# Substitutions in a nanobody against a thioredoxin family protein

The starting design was a 121-residue nanobody, modelled with all three CDRs against a site made mostly of loops on a thioredoxin family protein from Pseudomonadota. Nothing was made or tested, so all structures and binding effects are predictions.

Target: MPSTRPRLRLFSRAWCHLCHDMLVALEALRDEPGQVAFEIEVLDVDTDPLLEQRYDELVPVLADACGNELCHYFLDAVKVREYLSAFR

Starting nanobody, numbered sequentially: QVQLVESGGGLVQPGGSLRLSCAASGFTIDDRFMTWVRQAPGKGPEWIATIIPLGIIYYADSTKGRFTISRDNAKNTLYLQMTSLKPEDTALYYCARARSLSYHVEAYLYRGPGTQVTVSS

This is the structural model for those sequences.
């Protein structure tokens, strides 16, 4: 049975320097040799009032598919690799 | 009610120094994106510096090395120490609470009325 490809959710907004930096760092992590293939879903918190209420000034927030936060402001590669390890 | 009130502006000679203050009320500044912005007559707003909730500081290139942002969390006050002032630094300076680290006004939630800095011989 094929395993589901992991999906990471990046809660972000326009005009956000840290959001851009986190996405770039996350894409670089994905491009590492031997890295687990994963999807990145970028969500603009300002298009959904519930996301804005929850994340607002915490963006960027990187979360797993279940909505559990892995890190915010800066990429925590250790935590992301730990999460991805379940999908090897 | 959120308020930001700037003070410390004035007339200063080129090469001089000023310290601007921004007293905040209605929220605590230590966990917010706190920003200094200036606007010269007839120009758009220019981002100067931001201190983010973690305390990391970012500066615009135009004033980097001459201006220092800081905060006193006990007084709930943001500061901008300006040195080596030039005539082109003449502007209305205001502080803002922003949604994120950004040089665009779309990221600014609240701002103060500003304090005028005039650099002239």

The binder's Phe33 lay against target Leu18 and Tyr73, while CDR2 covered target Tyr73 and Phe74. CDR3 ran along the target from Trp15 to Leu18. The binder's Arg32 and Arg97 formed salt bridges with target Glu57, and its Arg99 with target Asp46, Glu52 and Asp56.

## Trial 1: S102V

S102V left predicted binding about the same, so the start remained the current lead. Valine still touched target Trp15 but lost serine's hydrogen bond to its backbone, suggesting that this bond was dispensable.

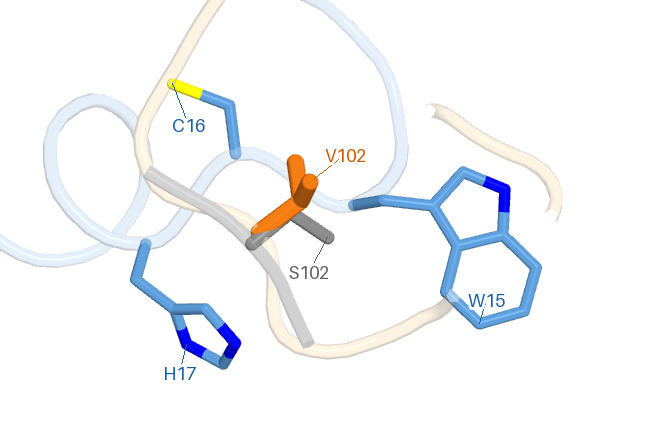
S102V, with the old side chain gray, the new one orange, and target Trp15, Cys16 and His17 blue. Each close-up shows one of several predicted models, with close polar atoms joined by dashes; the text follows the consensus of the predictions, so the two can differ.

## Trial 2: L54R/A98G

L54R/A98G made little difference to predicted binding and was dropped. Arginine kept leucine's contact with target Tyr73, but traded packing against target Phe74 for a hydrogen bond to the target's His72 backbone, perhaps an even exchange. Binder position 98 only grazed target Glu57 either way.

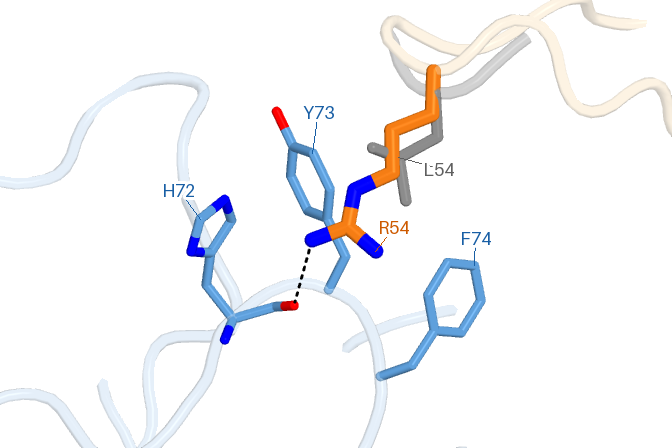
L54R beside target His72, Tyr73 and Phe74.

## Trial 3: S100G

The S100G variant was expected to be a weaker binder and was discarded. Serine had hydrogen-bonded to the backbone of target Trp15 and touched target Cys16. The variant could not be placed reliably, but glycine may have removed that support and loosened CDR3.

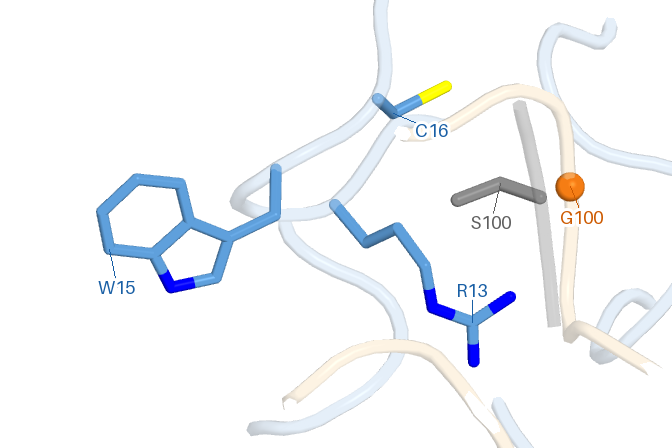
S100G near target Arg13, Trp15 and Cys16.

## Trial 4: S100N

With S100N, predicted binding was stronger, and this became the current lead. Asparagine kept serine's contacts, added a hydrogen bond to target Arg13, and packed against target Arg13 and Val59. Its longer polar side chain apparently reached partners that serine could not.

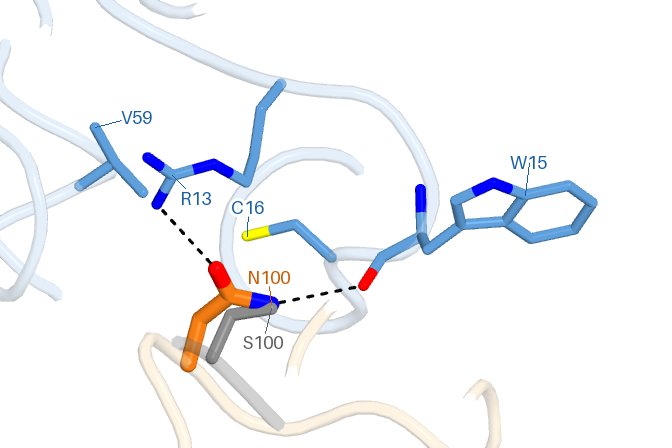
S100N among target Arg13, Trp15, Cys16 and Val59.

## Trial 5: S102N

S102N left predicted binding essentially unchanged and was not kept. Asparagine preserved the hydrogen bond to the backbone of target Trp15 and added packing there, without evident benefit.

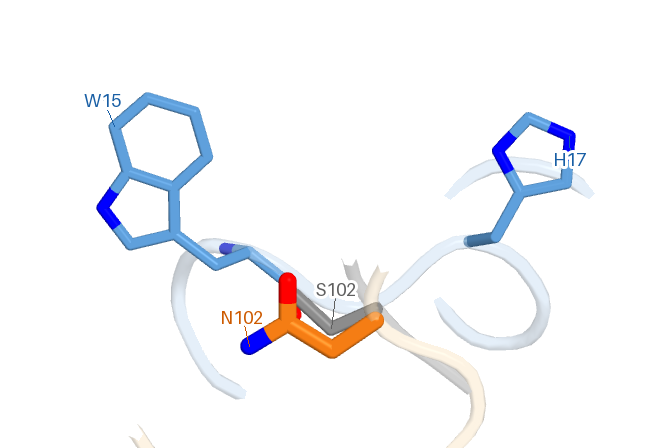
S102N beside target Trp15 and His17.

## Trial 6: F33S/L109K

F33S/L109K gave much weaker predicted binding and was discarded. The binder's Phe33 had rested against target Leu18 and Tyr73, and its Leu109 against target Glu57. Losing the aromatic ring could have left a hydrophobic gap, but with paired substitutions and no dependable model of the complex, this trial alone could not establish the cause.

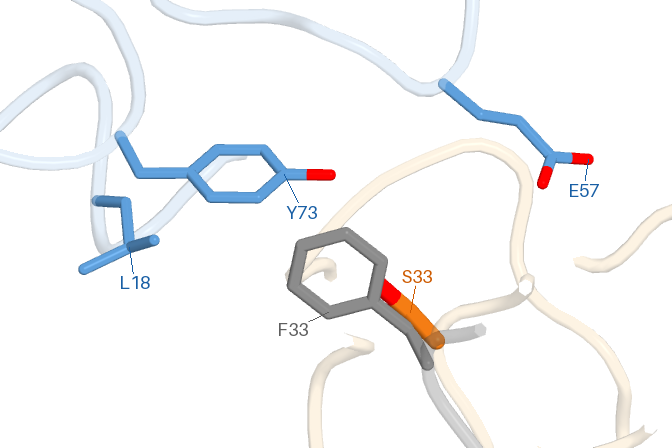
F33S near target Leu18, Glu57 and Tyr73.

## Trial 7: R97T

R97T was expected to make a much weaker binder, so the current lead stood. Arginine had formed a salt bridge with target Glu57, which short, neutral threonine cannot do. That loss probably mattered, although the variant's placement was uncertain.

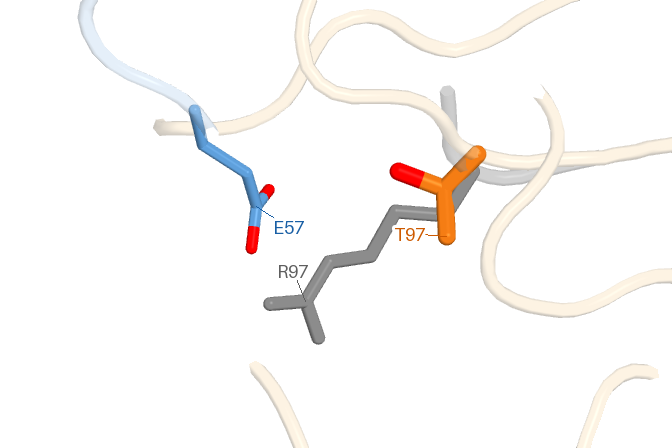
R97T laid onto the earlier design's pose, beside target Glu57.

## Trial 8: L109K

L109K alone made predicted binding stronger and joined S100N in the current lead. Lysine retained leucine's packing against target Glu57 while adding salt bridges to target Asp56 and Glu57. A long, positive side chain seemed well suited to this acidic patch, which also pointed to F33S as the problem in trial 6.

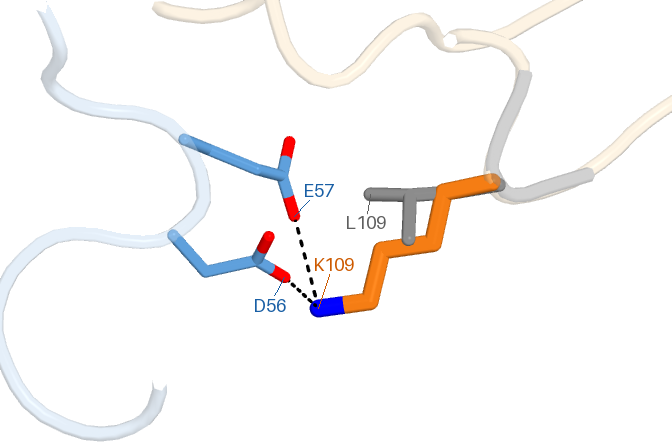
L109K beside target Asp56 and Glu57.

## Trial 9: A98G/K109L

After A98G/K109L, predicted binding was much weaker, and neither was kept. Restoring leucine removed lysine's salt bridges, and the binder's Asn100 lost its hydrogen bond to target Arg13. Binder Ala98 had only brushed target Glu57, making the lost charge the likelier cause, though glycine's flexibility may have contributed.

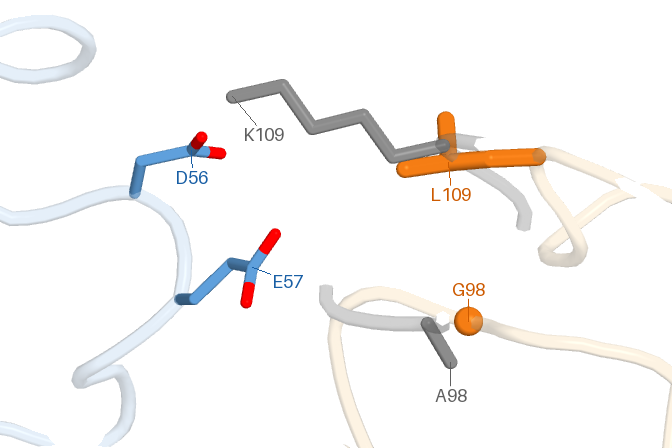
A98G/K109L near target Asp56 and Glu57.

## Trial 10: Y103F/K109L

The Y103F/K109L variant was expected to be a much weaker binder and was set aside. Phenylalanine scarcely reached target His17, where tyrosine had packed, and the salt bridges from binder Lys109 disappeared again. This fit an important role for lysine without excluding a cost from Y103F.

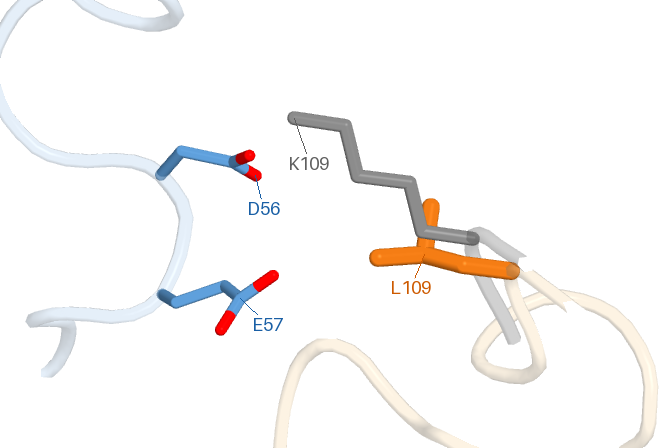
K109L beside target Asp56 and Glu57.

## Trial 11: L54I/Y103T

L54I/Y103T produced stronger predicted binding, and both were carried forward. Isoleucine covered target Tyr73 and Phe74 as leucine had, while threonine did not maintain tyrosine's contact with target His17 in this model. These contacts did not explain the gain, and neither substitution was tried alone.

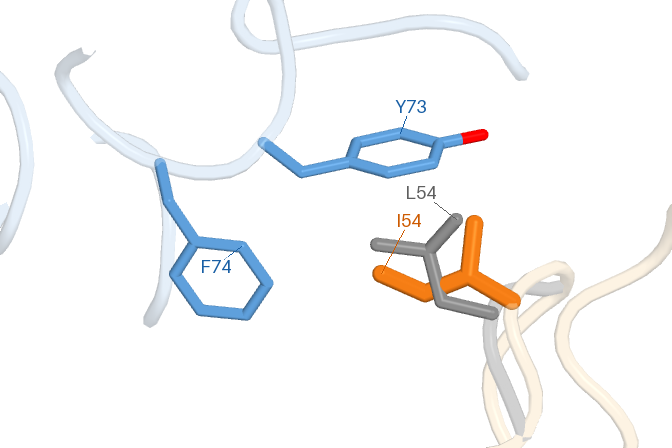
L54I against target Tyr73 and Phe74.

## Trial 12: N100W

With N100W, predicted binding was far weaker, so asparagine stayed. Tryptophan lost the hydrogen bond to target Arg13 and the contact with target Val59. The neighbouring binder residue Leu101 also lost its backbone hydrogen bond to target His17, suggesting that the bulky ring displaced the loop.

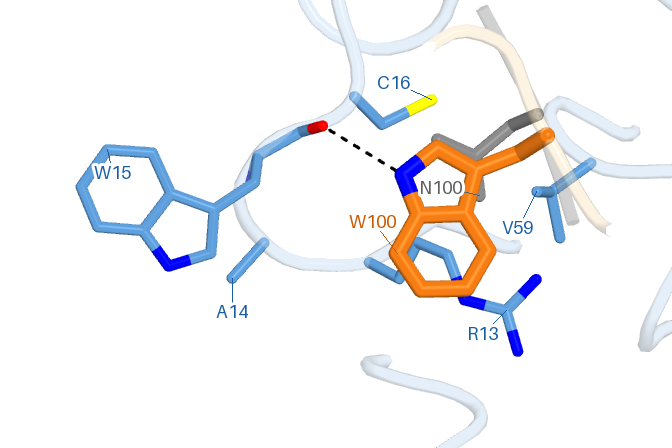
N100W among target Arg13, Trp15, Cys16 and Val59.

## Trial 13: R97K/E106D

R97K/E106D was expected to yield a much weaker binder and was rejected. Lysine still paired with target Glu57 and aspartate still touched target Trp15, but binder Arg99 lost its salt bridge to target Asp56 and its packing on the acidic patch. Preserving charge was apparently insufficient when side-chain shape and reach changed.

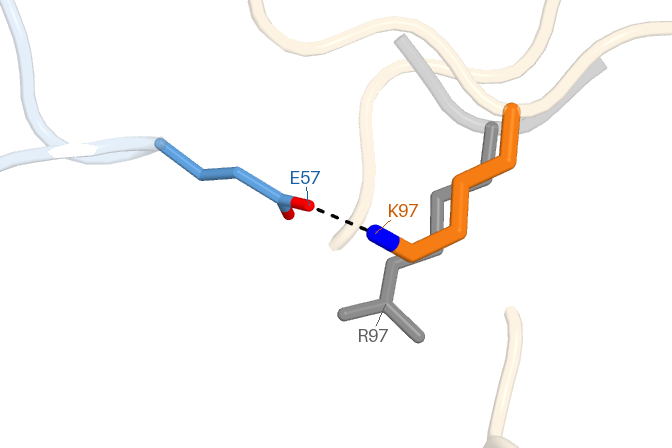
R97K beside target Glu57.

## Trial 14: E106V/Y108L

For E106V/Y108L, predicted binding was stronger, and both entered the current lead. Valine packed against target Trp15 as glutamate had, while binder position 108 had no persistent target contact before or after. A nonpolar side chain may suit the indole ring better, but an indirect effect of Y108L remained possible.

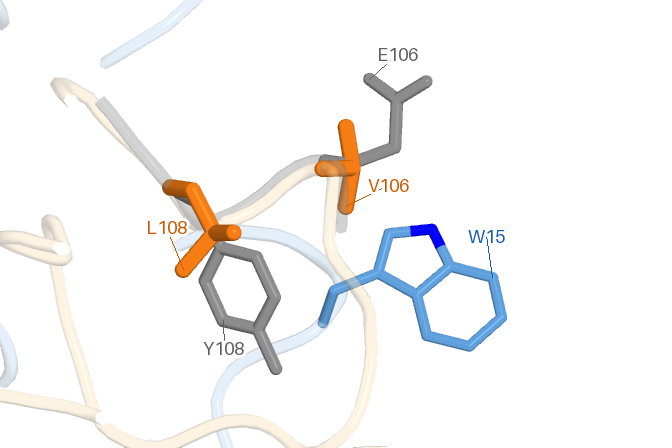
E106V/Y108L shown with target Trp15.

## Trial 15: N100G/T103Y

N100G/T103Y made predicted binding much weaker, leaving the current lead in place. Glycine lost asparagine's contacts with target Arg13, Trp15, Cys16 and Val59. Binder Thr103 touched target His17 in this lead, as did its replacement, so glycine was the likelier culprit, consistent with trial 3.

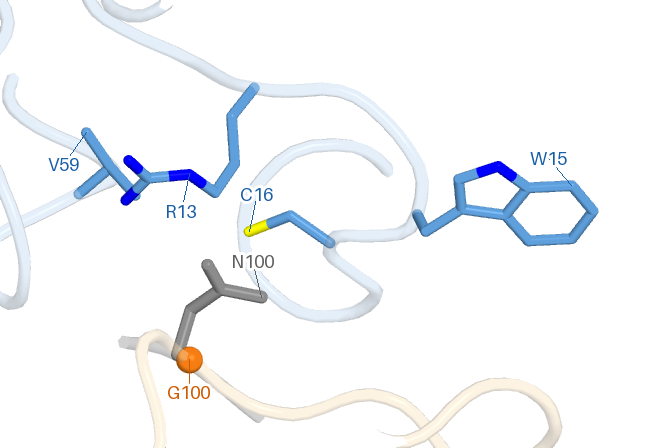
N100G among target Arg13, Trp15, Cys16 and Val59.

## Trial 16: R99H/N100L

The R99H/N100L variant was expected to be a far weaker binder and was dropped. No reliable arrangement emerged. Shorter, mostly neutral histidine probably could not replace arginine's salt bridge to target Asp56, and leucine lacks the amide that had hydrogen-bonded to target Arg13 and Trp15.

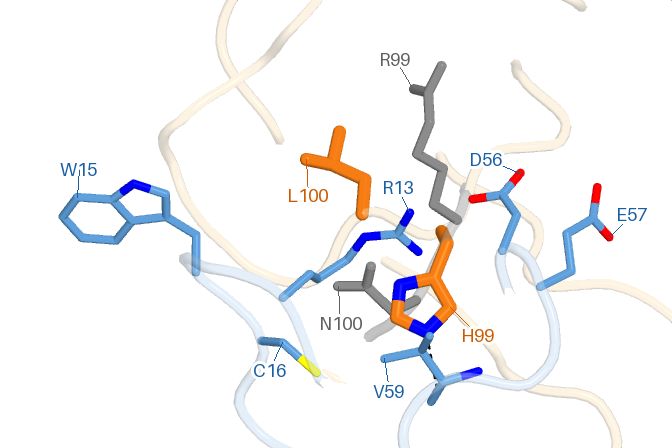
R99H/N100L near target Arg13, Trp15, Asp56 and Glu57.

## Trial 17: P53G/R99W

With P53G/R99W, predicted binding was much weaker, and neither was retained. Proline had packed against target Tyr73, and arginine had paired with target Asp56. A looser CDR2 or the missing charge could have been responsible, but the modelled complex was too uncertain to tell.

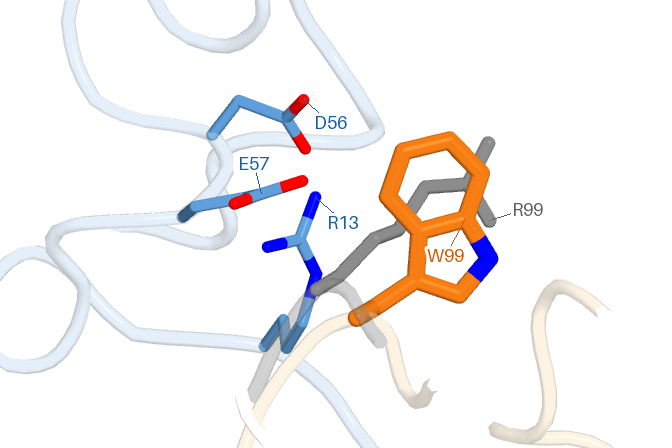
R99W near target Arg13, Asp56 and Glu57.

## The final design: L54I/S100N/Y103T/E106V/Y108L/L109K

The best design came from trial 14. Its interface was modelled with confidence, and it was expected to be a much stronger binder than the start.

Final sequence: QVQLVESGGGLVQPGGSLRLSCAASGFTIDDRFMTWVRQAPGKGPEWIATIIPIGIIYYADSTKGRFTISRDNAKNTLYLQMTSLKPEDTALYYCARARNLSTHVVALKYRGPGTQVTVSS

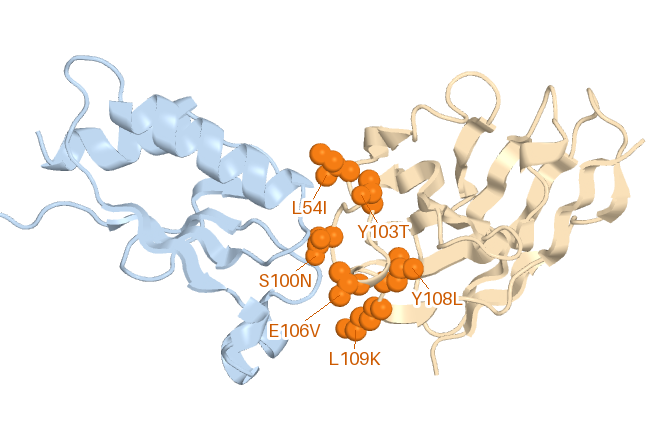
The final complex, with the target pale blue, the binder pale orange, and side chains that differ from the start as orange spheres.

## What this target wants from a binder

The predictions favored long, positive side chains facing target Asp56 and Glu57, supplied by the binder's Arg97, Arg99 and Lys109, alongside Arg32, which was never varied. At binder position 100, they favored asparagine, a compact polar residue able to hydrogen-bond to both target Arg13 and the target's Trp15 backbone.

The favored designs also covered the target's aromatic residues with hydrophobic ones. Binder Phe33 and CDR2's Ile52, Pro53, Ile54 and Ile56 covered the target's Tyr73 and Phe74 patch, while binder Val106 met target Trp15, although neither Ile54 nor Val106 was assessed alone. Binder position 102 tolerated both valine and asparagine.

On the binder, the predictions argued against glycine or tryptophan at 100 and against removing the charge at 97 or 109. Paired substitutions also cautioned against shrinking Phe33, replacing Arg99, or assuming that a swap is harmless because it preserves charge.